Antibody variants against a YgiT-type zinc finger protein

The target is a YgiT-type zinc finger domain-containing protein from Eubacteriales, possibly one domain of it, and the binder is an antibody Fv.

Target sequence: MCMYCKNDKYKESTTTHVVNYKNCIIVVKNVPCLECEQCGEKYYSDAVVEKLERIVESVKKLMQEIAVVDYAMTA

Starting design: VH: QVQLQESGAGLVKPSETLSLTCGVAGGSVLFRTWSWIRQPPGKGLEWIGEINFFGNTHYNPSLKSRVTISVDTSKSQFSLKLSSVTAADTAVYYCARVLGEGPGGRGLGYWGQGTLVTVSS VL: DIQMTQSPSILSASVGDRVTITCRASQSISHYLAWYQQKPGKAPTLVIYDASTLQSGVPSRFSGTESGTEFTLTISSLQPDDFATYYCQQHYSLPWTFGQGTKLEIK

Computed backbone of the complex, before any changes:
Amino acid sequence: MCMYCKNDKYKESTTTHVVNYKNCIIVVKNVPCLECEQCGEKYYSDAVVEKLERIVESVKKLMQEIAVVDYAMTA
Amino acid sequence: QVQLQESGAGLVKPSETLSLTCGVAGGSVLFRTWSWIRQPPGKGLEWIGEINFFGNTHYNPSLKSRVTISVDTSKSQFSLKLSSVTAADTAVYYCARVLGEGPGGRGLGYWGQGTLVTVSS
Amino acid sequence: DIQMTQSPSILSASVGDRVTITCRASQSISHYLAWYQQKPGKAPTLVIYDASTLQSGVPSRFSGTESGTEFTLTISSLQPDDFATYYCQQHYSLPWTFGQGTKLEIK
């Protein structure tokens, strides 16, 4: 049930997540999420968050100013 | 382990803006929901608001839109501004991380140590 | 706003006692309730979330139950470390409101 609008139906979806981290802009495409069908509020599972953290740490090590990566990459 | 630390001026004059920052160590600010809570001396807890990892904010209506919460991902910090303060805003202010990112599991799992802000002329 | 009413306001008990603290919601909140422990001069710490799930590192003597709009925190055998103020908080509807607190003190 959505915490904000109480709707119990979610759509499996993807989103693009943009991170501004110090001197680096990281764009992660195709991140899995659940989206509330009524209000559009999005949720990541803990597993997705853990993978996003690994992806960001990997890209940060490359010392790039801008990086665009796909969530499906292995971190 | 995640560690949170509040910082900011401990004394604020009436009608001015209270401004606090929560530093996040031992984890990332990027993919979590962050909350501010306050406790007047000797009183109970009041939820101020939160900001999720998509940048969406939710505030306690009792604070009448005086609240702004923001995240600075480059500094691993999130912030609270409370405008037009009065003596009623004197409290210990805590920052916290919300557990879980799904629809359930919304407890405040990690708290800063708290910082007293006194509103006085 | 959903009002959370705790009882009792003050509870006196001895080490080894079984104690219960209750929290009543002004409307149905499903299982969206958390319990916090706060010692003087310290930040609250999470004890239970989702009405009955223990937070990591919390001793098994703590438990939570629900019946309708009434939620109970139970300590099965009170230890010296358990004397503190306890707060409930609902996460069902904005704003996320707290109960007014129950002070558990040594008899």

H: and L: mark heavy- and light-chain residues, and unprefixed residues are the target's. Numbering is sequential along each chain. All structures and binding effects here are computed, and none is an experimental measurement.

At the starting site, CDR-H1 covers strand residues H17 and V19 and helix residues V49, L52, E53 and V56. CDR-H2 meets Y4, E41, K42 and Y44, while CDR-H3 reaches M3, Y10, Y43 and V49. The light chain lies against M1, Y4 and K6 in the N-terminal loop. Each round alters the working design, the best one so far.

1. The first round pairs H:E50->I with H:P103->Y. The glutamate hydrogen-bonds to Y4, and the proline rests on Y10 and Y43. By the model's reckoning, the variant binds about as well as the start, which remains the working design. H:I50 lies against Y4, and H:Y103 touches Y10 and L34, so new packing may offset the lost contacts.

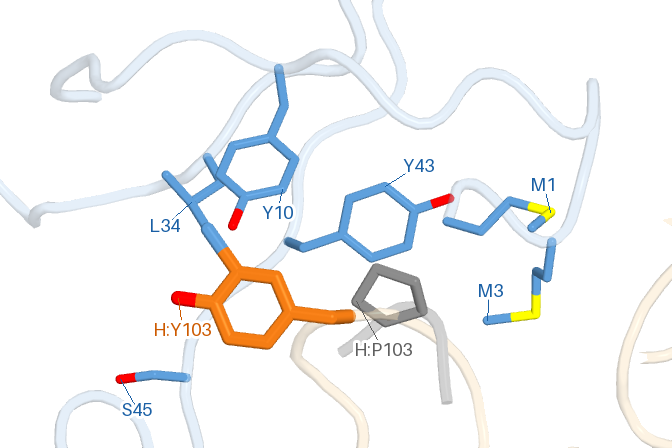
H:P103->Y near Y10, L34 and Y43, with the old side chain gray, the new one orange and target residues blue. Throughout, dashed lines are the polar contacts of just the one model drawn; a bond that most other predictions lack is treated as absent in the text.

2. This round combines H:S28->K, H:F31->R and H:N56->D. H:F31 sits among H17, V19, V49, L52, E53 and V56, whereas H:S28 only grazes E53 and H:N56 grazes E41. Taken together, the swaps are predicted to loosen binding, and they are dropped. The variant cannot be placed reliably on the target. A charge in the largely hydrophobic site of H:F31 is a likely cause, though that swap is not isolated.

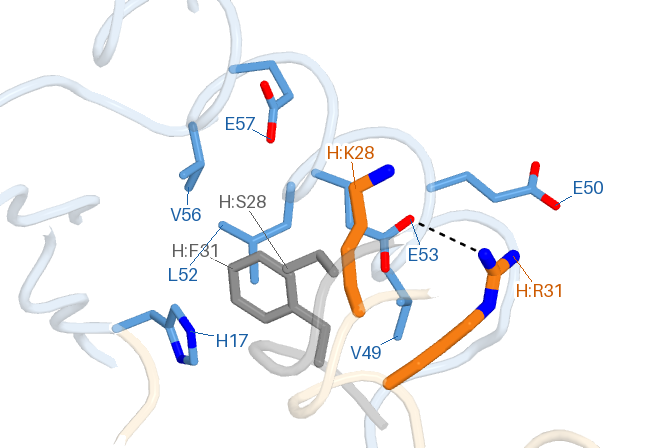
H:F31->R and H:S28->K, with H17, V49, L52, E53 and V56.

3. H:E101->A shortens a CDR-H3 residue that leans on V49. The predicted outcome for target engagement is an improvement, and the swap is kept. The alanine backbone hydrogen-bonds to D46, and H:F54 gains contact with H17. Removing a carboxylate near acidic D46 probably lets the loop settle against the helix.

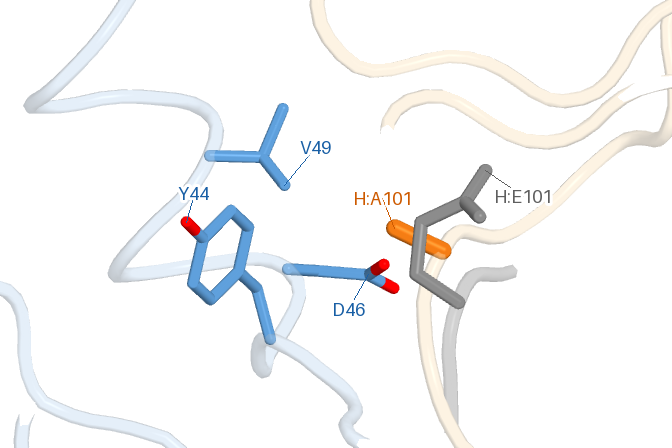
H:E101->A beside Y44, D46 and V49.

4. H:V98->R and H:G104->E place charges at two CDR-H3 positions that lack lasting target contact. By the model's reckoning, this variant is a stronger binder, and it becomes the working design. H:R98 lies against M3, while H:E104, H:R106 and L:Y32 all gain hydrogen bonds to the M1 backbone. A firmer hold on the N-terminus plausibly explains the pair's effect.

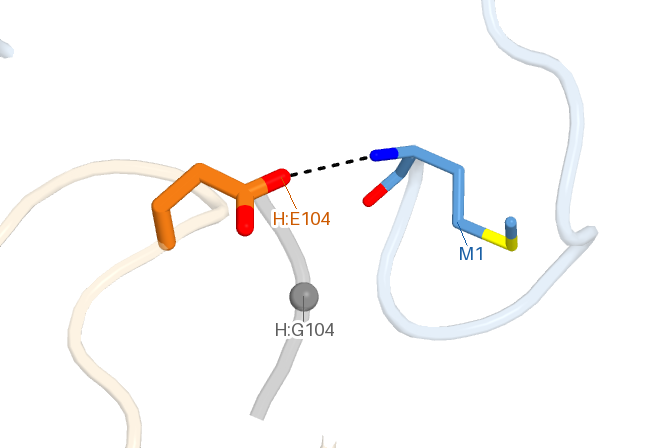
H:G104->E beside M1, with the old binder laid onto the new pose.

5. H:F53->W and H:F54->E alter adjacent CDR-H2 rings. Both touch Y44, and H:F54 also meets H17 and K42. As a pair, the swaps are expected to leave binding about as tight, and neither is kept. H:W53 contacts H17, while H:E54 finds no stable partner. A new backbone bond between H:A101 and Y44 may compensate for bonds lost to E41 and D46.

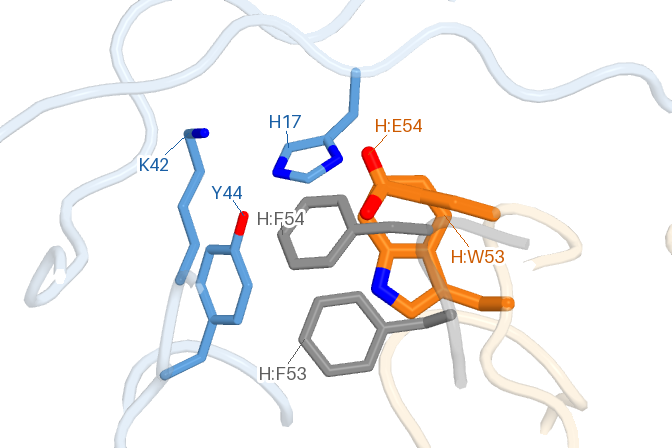
H:F53->W and H:F54->E, with H17, K42 and Y44.

6. H:P103->V replaces the CDR-H3 proline resting on Y10 and Y43. The computed outcome for engagement is a loss, so the working design stands. Valine touches the same tyrosines, but the bond from H:E104 to M1 disappears. Proline's restricted backbone may help orient its neighbor.

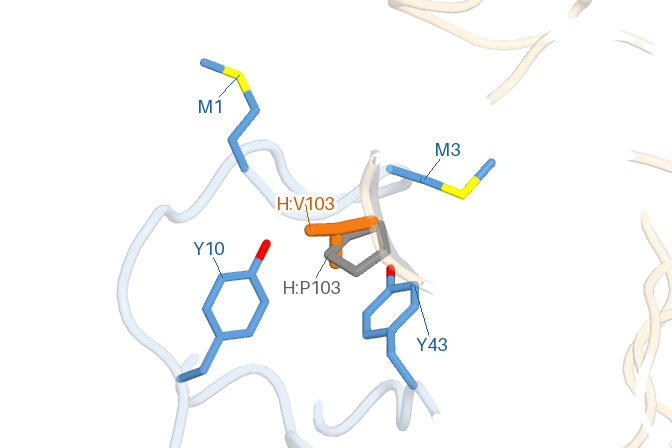
H:P103->V among M1, M3, Y10 and Y43.

7. This round combines H:F54->E, H:H58->L and L:Y92->A. H:F54 meets H17, K42 and Y44, H:H58 touches Y4, and L:Y92 covers M1 and K6. By the model's reckoning, the variant is a weaker binder, and it is set aside. H:L58 still meets Y4, but H:E54 sits near the like-charged E41 and L:A92 only brushes M3 and K6. Hydrogen bonds to Y4 and M1 also vanish. Repulsion and a looser N-terminal grip may both contribute, although H:E54 is tolerated in round 5.

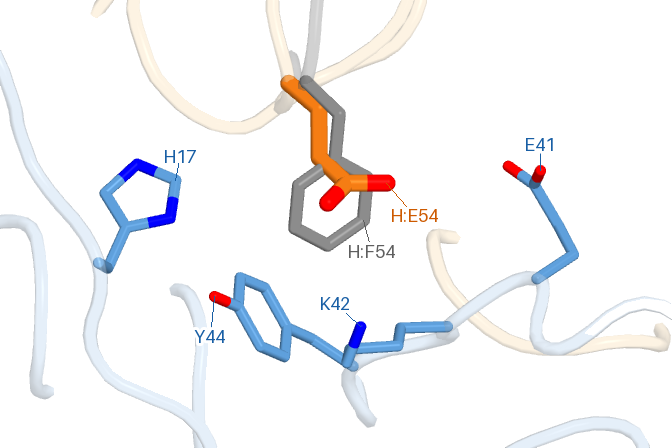
H:F54->E, with H17, E41, K42 and Y44.

8. H:A101->F changes the residue whose backbone bonds to D46. Taken alone, the swap is predicted to make binding less tight, and alanine stays. The ring lies against D46 and V49, but the backbone bond is lost, as is the contact of H:R32 with V49. Together with round 3, this suggests that a large side chain obstructs the backbone's approach.

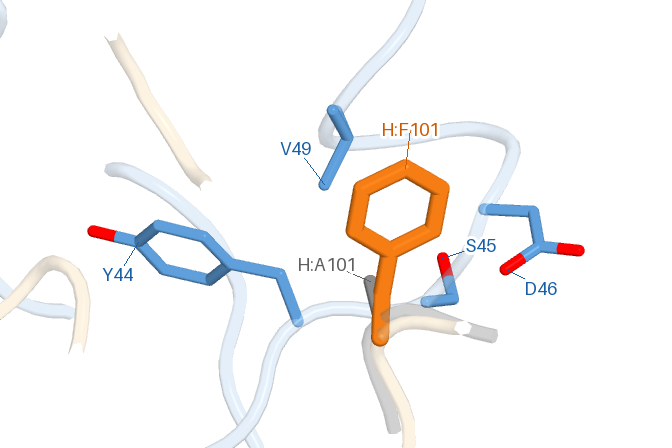
H:A101->F beside Y44, S45, D46 and V49.

9. H:F53->P comes with H:G100->S. The phenylalanine rests on Y44, and the glycine skims D46. The predicted outcome for engagement is an improvement, and both swaps carry forward. The new residues keep those same contacts, framework H:S74 gains a bond to the K22 backbone, and some packing is lost elsewhere. The contacts do not explain the gain, though reduced loop flexibility might.

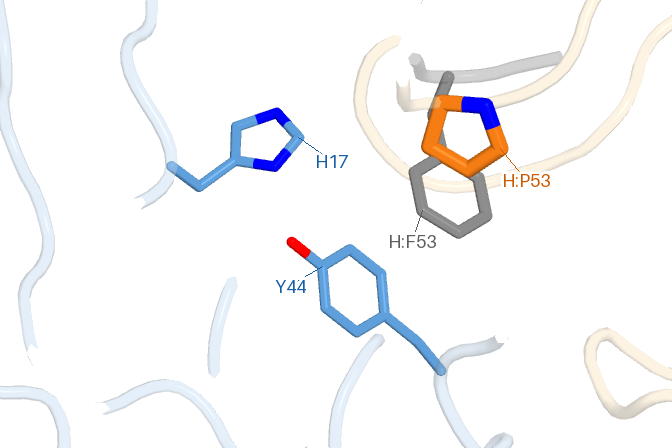
H:F53->P beside H17 and Y44.

10. H:F54->W and L:Y92->P replace two aromatics, the first now touching K42 and Y44, the second K6. By the model's reckoning, the variant roughly matches the working design, which is retained. H:W54 adds packing with H17 and Y43 and a hydrogen bond to H17, while L:P92 trades K6 for M1. Heavy-chain gains may cancel light-chain losses.

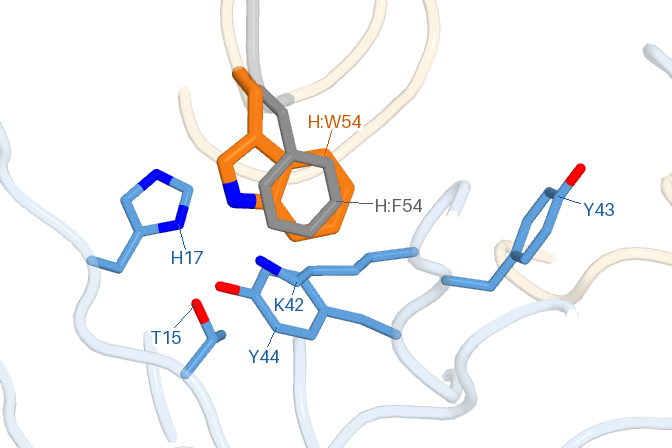
H:F54->W, with H17, K42, Y43 and Y44.

11. H:F54->R puts a positive charge in place of the ring against K42 and Y44. On its own, the swap is expected to give similar affinity, and it is not adopted. Arginine forms a salt bridge with E41 and bonds to the K42 backbone. However, H:N52 loses its bond to E41 and H:E50 its bond to Y4, so polar contacts appear merely to be exchanged.

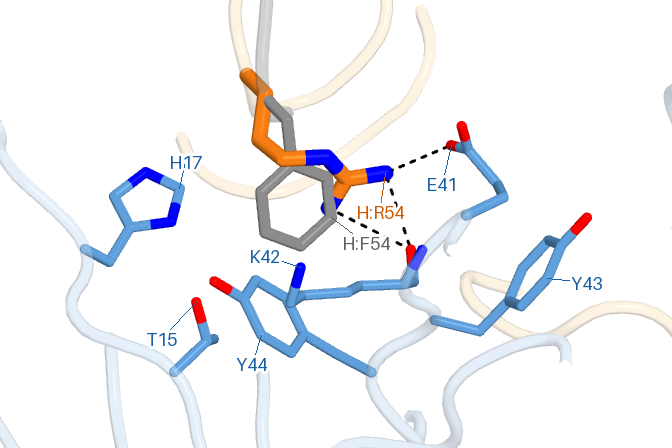
H:F54->R near E41, K42 and Y44.

12. H:H58->Y and H:A101->S change a residue touching Y4 and the one whose backbone bonds to D46. The computed outcome for engagement is essentially no change, and neither swap is kept. Tyrosine still meets Y4, and serine adds a side-chain bond to D46. Serine seems small enough to fit, but its extra bond may only repay the cost of displacing water.

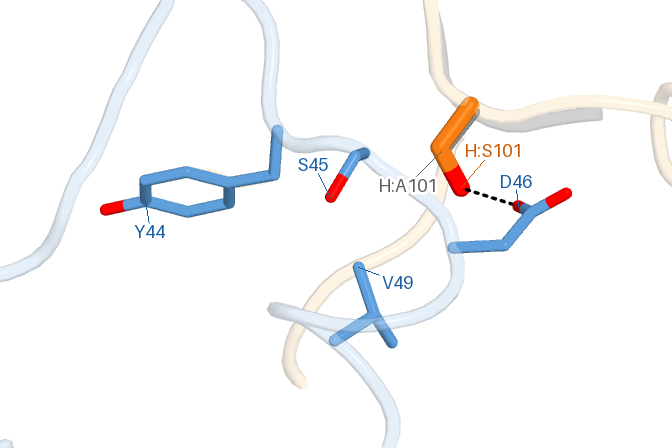
H:A101->S beside Y44, S45, D46 and V49.

13. H:N56->S shortens a CDR-H2 residue in marginal contact with E41. By the model's reckoning, the variant is about as good a binder as the working design, so asparagine stays. Serine hydrogen-bonds to E41 while H:S74 loses its bond to K22, possibly an even trade.

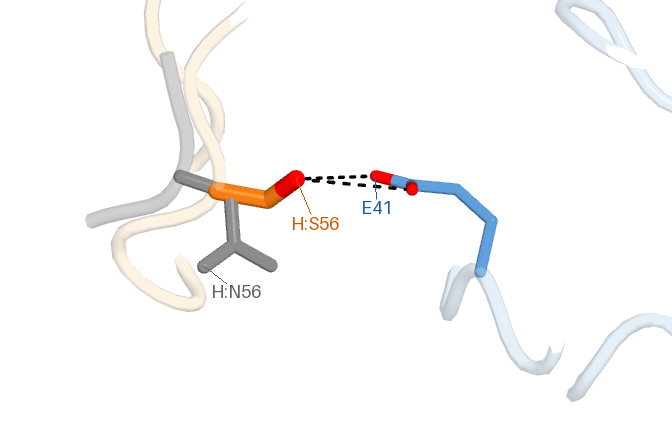
H:N56->S beside E41.

14. This round combines H:L30->S, H:N52->R and H:P103->V. The leucine touches V19, the asparagine bonds to E41, and the proline rests on Y10 and Y43. Taken together, the swaps are predicted to tighten binding, and all are kept. H:S30 retains V19 and bonds to H17 through its own backbone. H:R52 forms a salt bridge with E41, bonds to the K42 backbone and lies against Y4 and Y43. H:V103 keeps both tyrosine contacts, and H:E104 again loses M1. Since valine alone is unfavorable in round 6, the gain probably comes from its companions, with H:R52 the likelier but unproven source.

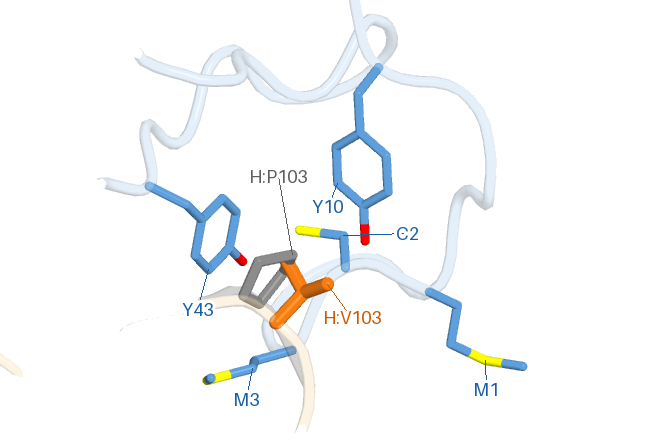
H:P103->V, with M1, C2, M3, Y10 and Y43.

15. H:H58->N and L:Y32->L replace a ring touching Y4 and another that covers M1 and bonds to its backbone. The predicted outcome for engagement is little or no change, and the working design stands. Both new residues make only glancing contact with those partners, suggesting that these rings contribute little in this setting.

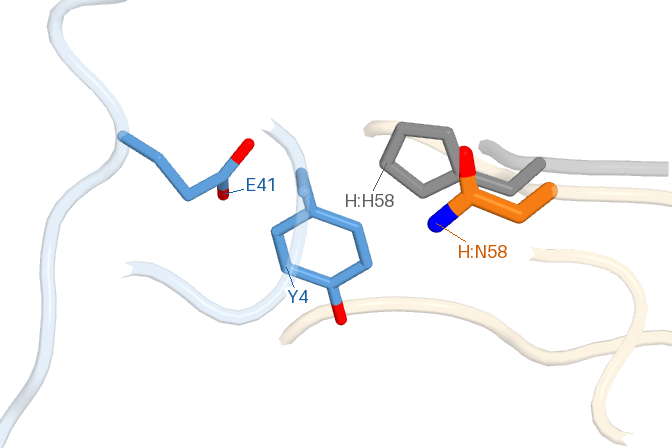
H:H58->N near Y4 and E41.

16. This round combines H:G27->Y, H:P53->Y and H:R106->M. The glycine skims E53, the proline touches Y44, and the arginine lies against M3 and bonds to the M1 backbone. By the model's reckoning, the variant is a weaker binder, and it is dropped. H:Y27 meets E53, H:Y53 contacts Y43 and bonds to the Y44 backbone, and H:M106 keeps only M3. Lost hydrogen bonds to M1, from H:S28 to E53 and from H:R98 to Y4 may outweigh the additions.

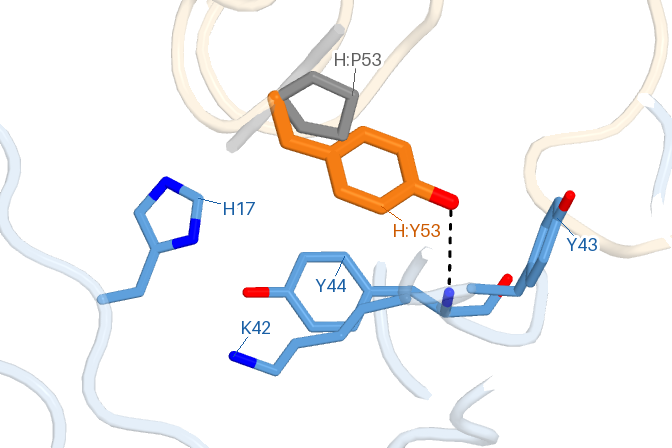
H:P53->Y, with H17, K42, Y43 and Y44.

The best design overall is that of round 14, which is predicted to bind far better than the start and has a confidently modelled interface. It carries H:L30->S, H:N52->R, H:F53->P, H:V98->R, H:G100->S, H:E101->A, H:P103->V and H:G104->E, with the light chain unchanged.

Final design: VH: QVQLQESGAGLVKPSETLSLTCGVAGGSVSFRTWSWIRQPPGKGLEWIGEIRPFGNTHYNPSLKSRVTISVDTSKSQFSLKLSSVTAADTAVYYCARRLSAGVEGRGLGYWGQGTLVTVSS VL: DIQMTQSPSILSASVGDRVTITCRASQSISHYLAWYQQKPGKAPTLVIYDASTLQSGVPSRFSGTESGTEFTLTISSLQPDDFATYYCQQHYSLPWTFGQGTKLEIK

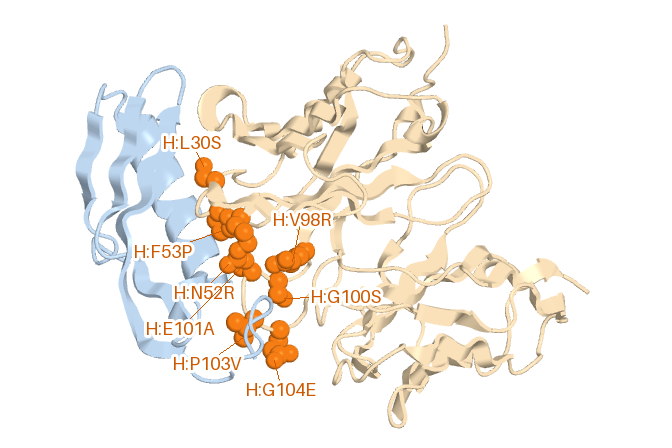
The whole final complex, with the target pale blue, the binder pale orange and side chains that differ from the start as orange spheres.

The predictions favor a binder that holds the target's helix, the E41 to Y44 stretch and the N-terminal loop together. At the helix, they favor keeping the hydrophobic ring of H:F31 and using alanine or serine at H:101, so that the backbone can reach D46. Along E41 to Y44, they favor H:R52, which offers both charge pairing and packing, beside a compact H:P53. At the N-terminal loop, they favor the long, hydrogen-bonding side chains of H:R98 and H:R106 against M1, M3 and Y4. Apart from alanine at H:101, these preferences are inferred from combined swaps. H:103 supplies nonpolar contact with Y10 and Y43, where proline outperforms valine in the only direct comparison.

The predictions disfavor glutamate or a bulky ring at H:101 and, less certainly, a charge at H:31, an acid close to E41 and loss of arginine at H:106. Positions H:54, H:56 and H:58 tolerate alternatives, but extra contacts there bring no clear gain in predicted binding.